Interviewer: The target is a type II toxin-antitoxin system RelE/ParE family toxin from the Terrabacteria group: MPNFCVEFYETPQGTFPAEEFIDEQDSKMQAKLYRLIELLEIKGSELREPYSKALRDGIFELRAQQGGDRARVLYFFVVGRRVILTNGFIKKTPKTPLSEIETARRARDAFMQNEVK

The starting binder is a nanobody, numbered sequentially along its chain: EVQLVESGGGLVQPGGSLRLSCAASGFLFIYRGMSWVRQAPGKGLEWVSYIEAKTGTTNYADSVKGRFTISRDNSKNTLYLQMNSLRAEDTASYYCARHRLSGNSINVWGQGTLVTVSS

A model of the two together, with the target as the first chain:
Amino acid sequence: MPNFCVEFYETPQGTFPAEEFIDEQDSKMQAKLYRLIELLEIKGSELREPYSKALRDGIFELRAQQGGDRARVLYFFVVGRRVILTNGFIKKTPKTPLSEIETARRARDAFMQNEVK
Amino acid sequence: EVQLVESGGGLVQPGGSLRLSCAASGFLFIYRGMSWVRQAPGKGLEWVSYIEAKTGTTNYADSVKGRFTISRDNSKNTLYLQMNSLRAEDTASYYCARHRLSGNSINVWGQGTLVTVSS
Repeated sequence: MPNFCVEFYETPQGTFPAEEFIDEQDSKMQAKLYRLIELLEIKGSELREPYSKALRDGIFELRAQQGGDRARVLYFFVVGRRVILTNGFIKKTPKTPLSEIETARRARDAFMQNEVK
Repeated sequence: EVQLVESGGGLVQPGGSLRLSCAASGFLFIYRGMSWVRQAPGKGLEWVSYIEAKTGTTNYADSVKGRFTISRDNSKNTLYLQMNSLRAEDTASYYCARHRLSGNSINVWGQGTLVTVSS
């Protein structure tokens, strides 16, 4: 039985960046990303390297590799054992770009505003 | 590329049967909840049926309960709608639809297949 519920962030424009990123990947990478999401549902905050890494400001990354591509999907935790996937990308540099981390932070801010509705 | 392609529509007499198929490609079908949605000529969209990815649990609109059966074959990446005891009011374009991973909304549509129920 999973301990956490994993959700995908929806932008104010009605798009779902992390889900769209997964859809853009080939089937082998998609399978790896779905397996990581299943592990995240089970482990939550206990998920560790090599599957996940804490970045900064409460932002974490799921980590998959397939065929030389390093896929990353950023996420944050919400009270009530909820995990929100914000955005995904193929990592081209040794460090996660600050722009991707900032995108995840903005998604968190927007998400938290919608939660008060 | 993510695609849904419907087939199996056609002309059928009232009381007859048809089975619609929807071939899915470009995504992991087994992880996605799927629906059939129909649109009668000149009318709005009407949700018909839904099947969950994980549980296989099915739901139906009241207008089709007992007559239509949704199913999926994950080995063939195919969604089905068995339509029995067809009526004139079932005449519509039938669309295969893939649900988002979160929430109940639909994010991929097929092009539709026309079902005409007429004498």

Designer: Every structure and binding effect discussed here is a prediction, and none has been measured.

Interviewer: The first candidate is R32→Q in the binder's CDR1. The arginine rests against target E19 and forms salt bridges with E19 and D23. Would this swap make the binder better?

Designer: Probably not; it looks worse, so the starting design remains the baseline. No reliable bound pose emerges. Glutamine is shorter and neutral, so it likely cannot replace a positive charge spanning two acidic side chains.

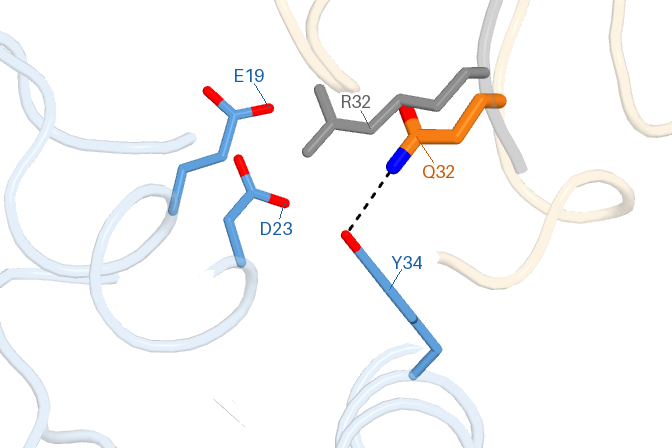
Binder swap R32→Q near target E19, D23 and Y34, with the old side chain gray, the new one orange and target residues blue. These views use one predicted model apiece and draw its polar contacts as dashes; a bond that most other predictions lack is treated as absent in the text.

Interviewer: In CDR3, binder R98 also forms a salt bridge with target D23. What would you anticipate from R98→Y?

Designer: A decline in predicted binding, so R98 stays. The complex becomes uncertain, plausibly because a neutral aromatic ring cannot balance the aspartate's charge.

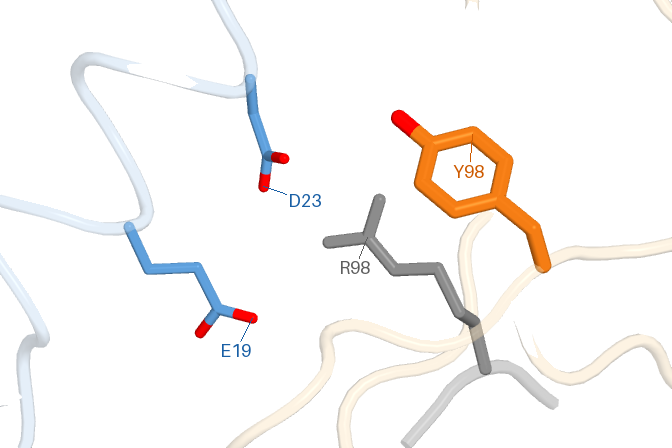
Binder swap R98→Y near target E19 and D23.

Interviewer: Binder I30, in CDR1, has no steady contact with the target. How does I30→Y affect recognition?

Designer: Predicted recognition improves, and Y30 joins the baseline. The tyrosine makes no steady contact either, so the contacts don't explain the gain.

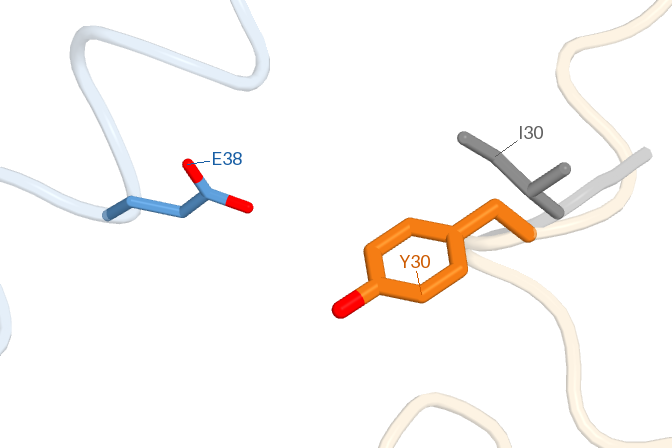
Binder swap I30→Y near target E38.

Interviewer: Binder N104, in CDR3, also lacks a consistent partner. Does N104→G weaken or strengthen the association?

Designer: It is predicted to weaken it, so N104 stays. There is no dependable pose to inspect. Glycine may make the loop too flexible, but that is a guess.

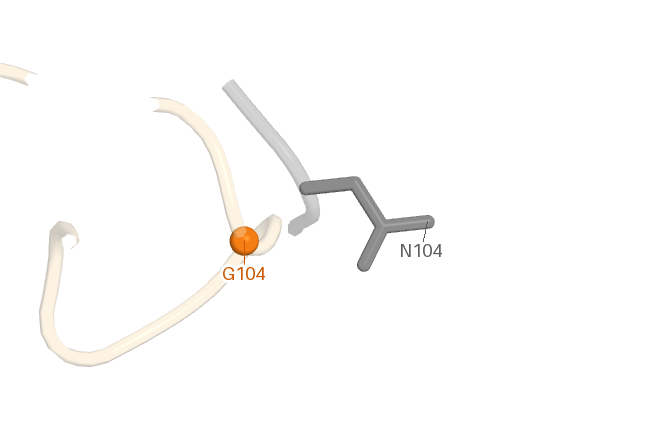
Binder swap N104→G, with no target residue close enough to be drawn.

Interviewer: Binder F27, in CDR1, grazes target Q30. Binder L101, in CDR3, nestles against target F8, E19 and Y34, with a backbone hydrogen bond to E19. Would F27→H with L101→I compromise the hold?

Designer: Yes, likely severely, and neither is kept. The binder has no convincing placement. Isoleucine branches closer to the backbone and may fit the aromatic patch poorly, though the histidine could also contribute.

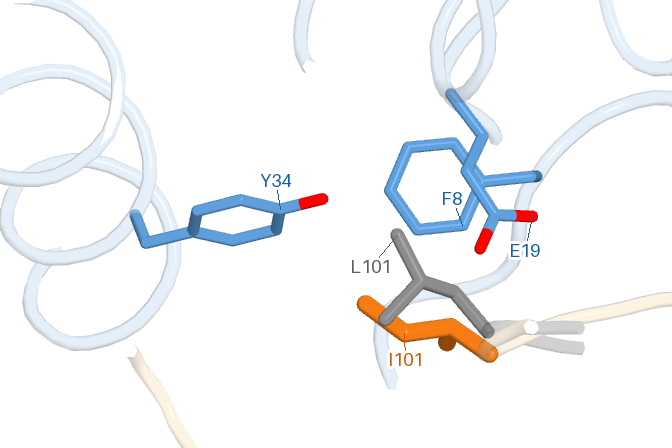
Binder swap L101→I near target F8, E19 and Y34.

Interviewer: Starting from those same contacts, how would you characterise the impact of binder swaps F27→L and L101→F on the bound state?

Designer: The modelled bound state is strongly destabilised, so the baseline stands. Again the pose is unresolved. Both positions remain hydrophobic, which suggests shape matters. Phenylalanine might crowd the target's rings, but I can't separate the two swaps.

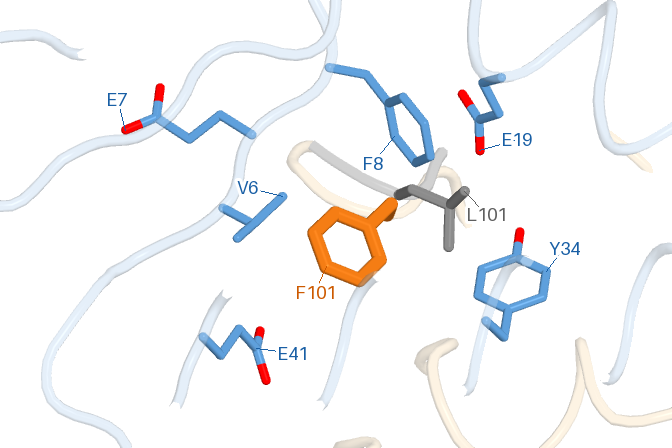
Binder swap L101→F near target residues including F8, E19 and Y34.

Interviewer: Binder L28, in CDR1, lies against Q30, A31 and Y34 on a target helix. Would L28→I make the binder better?

Designer: Probably, yes, and I28 enters the baseline. It touches target Q30 and Y34 but no longer A31, so added contact doesn't explain the gain. Perhaps its different branching suits the helix while preserving hydrophobic bulk.

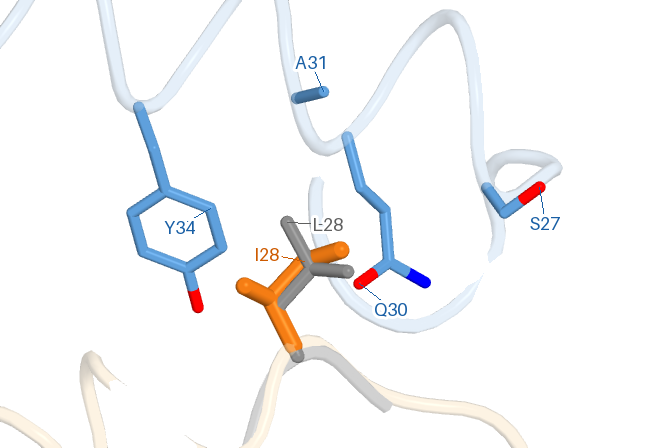
Binder swap L28→I near target S27, Q30, A31 and Y34.

Interviewer: With binder I28 now against target Q30 and Y34, what would you anticipate from I28→D?

Designer: A steep decline in predicted binding, so I28 stays. No trustworthy pose remains. Aspartate offers little nonpolar surface, and burying its charge against the helix is probably costly.

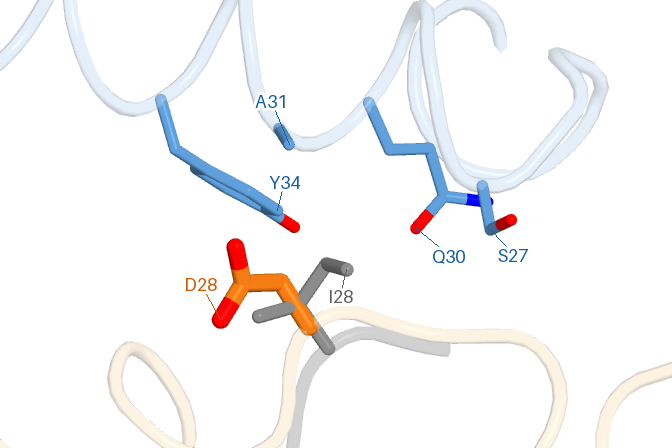
Binder swap I28→D near target S27, Q30, A31 and Y34.

Interviewer: In CDR3, binder R100 leans on F16 in a target loop, and binder N107 hydrogen-bonds to target E19. Can you help me understand how R100→M with N107→H affects recognition?

Designer: Predicted recognition suffers badly, and both are dropped. The bound arrangement is unclear. Removing a positive charge while altering a hydrogen-bond partner near target E19 may be responsible, but neither swap can be singled out.

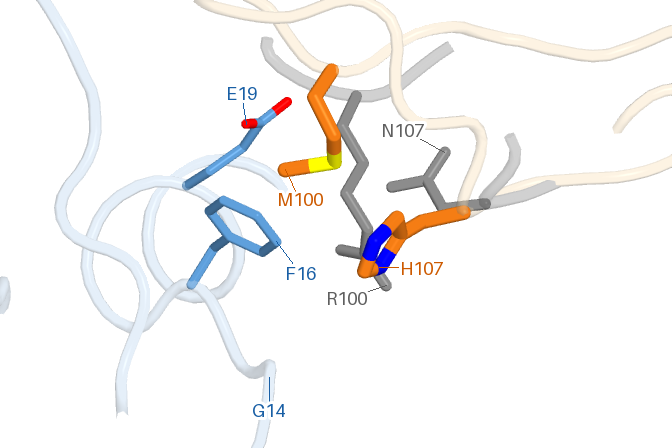
Binder swaps R100→M and N107→H near target G14, F16 and E19.

Interviewer: Binder K54, in CDR2, forms a salt bridge with target E41, and binder R100 still meets target F16. Does K54→R with R100→H weaken or strengthen the association?

Designer: It greatly strengthens the computed association, and both join the baseline. R54 keeps the bridge to target E41. H100 contacts target F16 and E19 and hydrogen-bonds to E19, while binder I28 picks up target A31. Histidine's ring plausibly suits a spot with both aromatic and acidic neighbours, though the credit belongs to the pair.

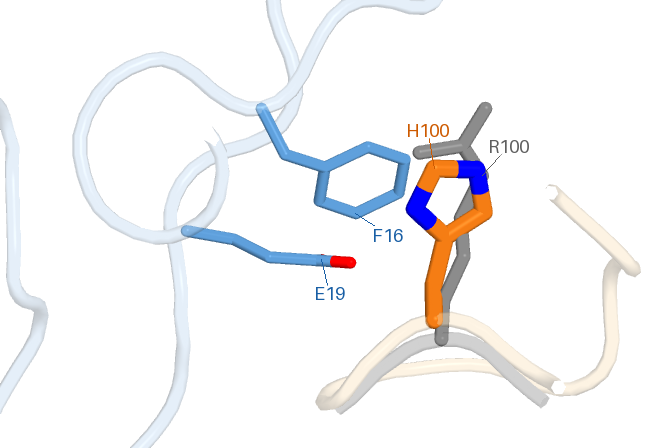
Binder swap R100→H near target F16 and E19.

Interviewer: Binder N107 still hydrogen-bonds to target E19. Would N107→S compromise the hold?

Designer: Unlikely; the hold probably tightens, and S107 is carried forward. Serine only brushes target E19, but binder R98 gains a salt bridge to that glutamate. The smaller side chain may give the arginine room to reach it.

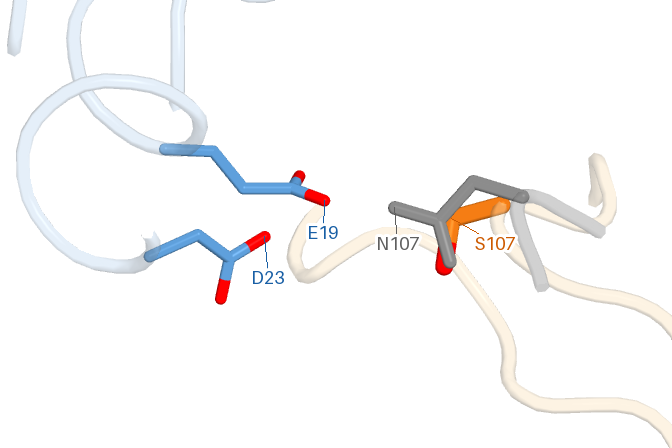
Binder swap N107→S near target E19 and D23.

Interviewer: Binder F29, in CDR1, makes no lasting target contact. What is the impact of F29→L on the bound state?

Designer: It is predicted to be stabilised, making this candidate the baseline. L29 has no steady contact either, but others shift. Binder framework residue V2 meets target D23, binder G26 gains a backbone hydrogen bond to target Q30, and binder R54 settles against target E38. Meanwhile, binder I28 loses target Y34. The effect seems indirect, perhaps through a reseating of CDR1.

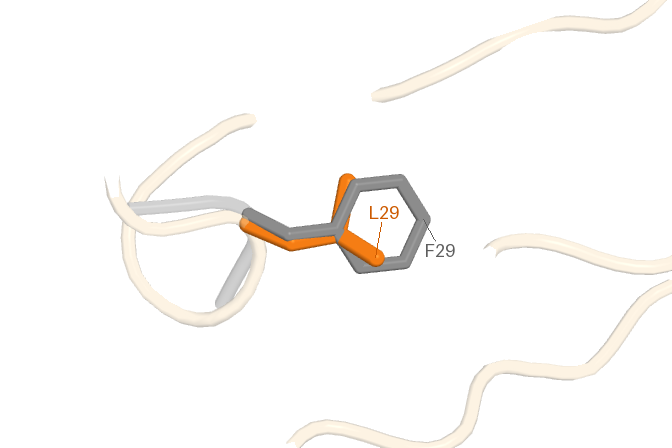
Binder swap F29→L, with no target residue close enough to be drawn.

Interviewer: Binder I28 now sits against target Q30 and A31. Would I28→V make the binder better?

Designer: Probably not; it looks worse, and I28 stays. Valine only skims target S27 and Q30, and binder Y31 loses its packing against target E38. With one carbon fewer, valine seems too short to sit snugly on the helix.

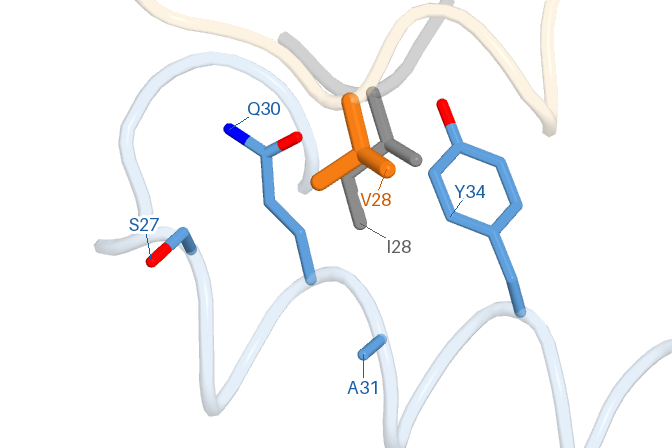
Binder swap I28→V near target S27, Q30, A31 and Y34.

Interviewer: Binder F27 lightly touches target D23 and Q30. Binder L101 contacts target F8, E19 and Y34, with its backbone hydrogen bond to E19. What would you anticipate from F27→I with L101→I?

Designer: A decline in expected binding, so neither is kept. I27 makes the same faint contacts. I101 retains target F8 and E19 but loses Y34 and the hydrogen bond, and binder Y31 no longer packs against target E38. That points toward a poorer fit at position 101, without isolating it.

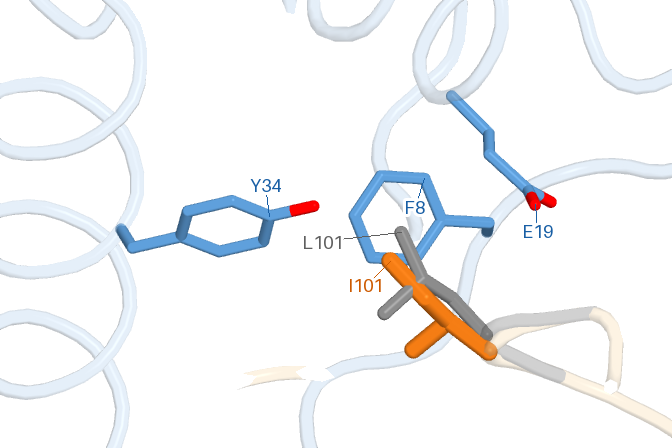
Binder swap L101→I near target F8, E19 and Y34.

Interviewer: Beside binder L101 and those same contacts, binder S102 touches F8 on a target strand and hydrogen-bonds to its backbone. How does L101→M with S102→R affect recognition?

Designer: Modelled recognition suffers greatly, and the baseline stands. M101 touches target F8 and I37, giving up E19 and Y34. R102 lies against target C5 and E7, without the bond to F8. Binder R32 gains packing and a hydrogen bond with target Y34 but loses its bridge to D23, and binder Y31 loses packing with target E38. Together, the longer side chains seem to disturb the fit well beyond CDR3.

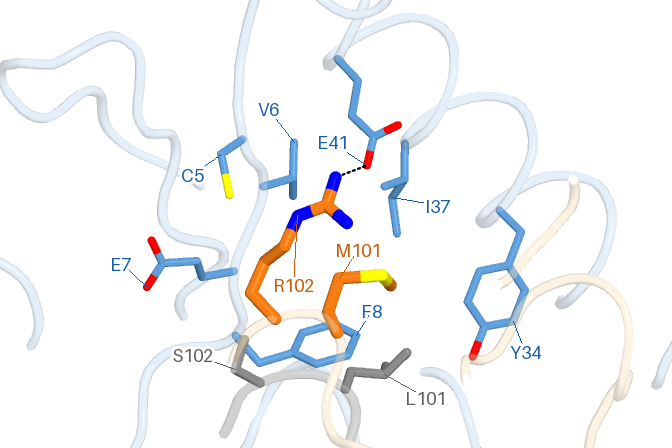
Binder swaps L101→M and S102→R near target residues including C5, E7, F8, Y34 and I37.

Interviewer: Binder Y31, in CDR1, rests on target Y34 and E38 and hydrogen-bonds to E38. Binder R54 lies against target E38 and forms salt bridges with E38 and E41. Does Y31→F with R54→L weaken or strengthen the association?

Designer: It weakens the predicted association, so both are dropped. F31 keeps only target Y34, and L54 scarcely reaches target E38. Removing both the hydroxyl and the positive charge probably leaves the two glutamates without suitable partners.

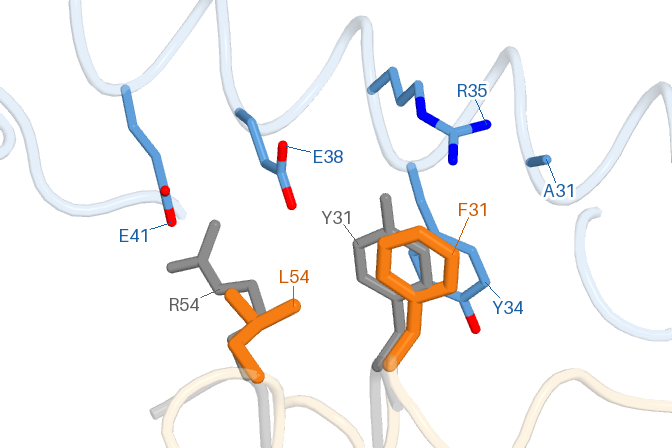
Binder swaps Y31→F and R54→L near target A31, Y34, R35, E38 and E41.

Interviewer: Binder I28 contacts target Q30 and A31, while binder Y31 engages target Y34 and E38. Would I28→M with Y31→K compromise the hold?

Designer: Yes, likely by a wide margin, and neither is kept. No credible pose emerges. Lysine could in principle pair with target E38, but it lacks tyrosine's ring, and flexible methionine may sit less neatly than isoleucine. Either or both could be responsible.

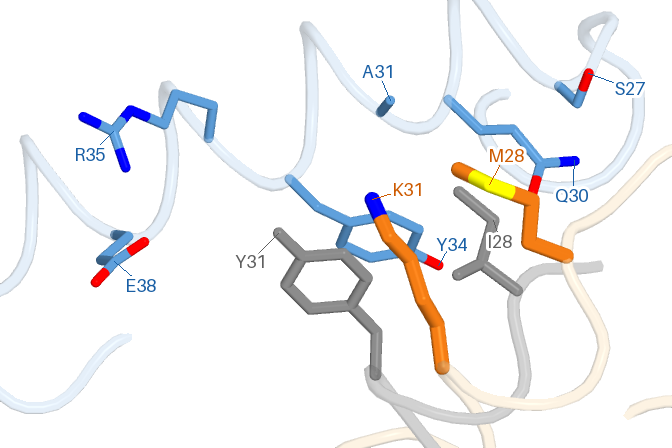
Binder swaps I28→M and Y31→K near target S27, Q30, A31, Y34, R35 and E38.

Interviewer: Which design comes out best overall?

Designer: The one carrying L28→I, F29→L, I30→Y, K54→R, R100→H and N107→S. It is predicted to be far better than the start, with a confidently modelled interface. Its sequence is: EVQLVESGGGLVQPGGSLRLSCAASGFILYYRGMSWVRQAPGKGLEWVSYIEARTGTTNYADSVKGRFTISRDNSKNTLYLQMNSLRAEDTASYYCARHHLSGNSISVWGQGTLVTVSS

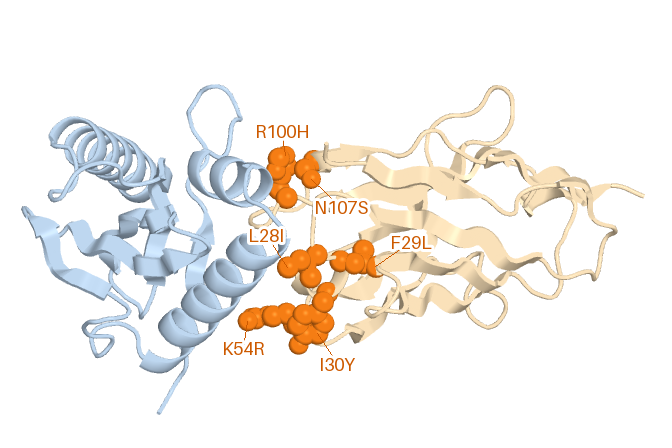
The whole final complex, with the target pale blue, the binder pale orange and side chains that differ from the start as orange spheres.

Interviewer: What does this target want from a binder?

Designer: The predictions favor positive charges and hydrogen-bond donors facing two acidic patches. At one, binder R32 and R98 each bridge target E19 and D23, while binder H100 bonds to target E19 and rests on F16. At the other, binder R54 bridges target E38 and E41, and binder Y31 offers a hydroxyl to target E38 and a ring to Y34.

They also favor closely fitted side chains: isoleucine at binder position 28 against target Q30 and A31, leucine at 101 against target F8, E19 and Y34, and a small serine at 102 bonding to the backbone of target F8. Binder L29, Y30 and S107 appear to help indirectly.

They argue against neutralising binder R32 or R98, shortening or charging position 28, and putting glycine at 104. Replacing binder Y31, L101 or S102 also looks risky, as does a nonpolar residue at 54, though that evidence comes only from paired swaps.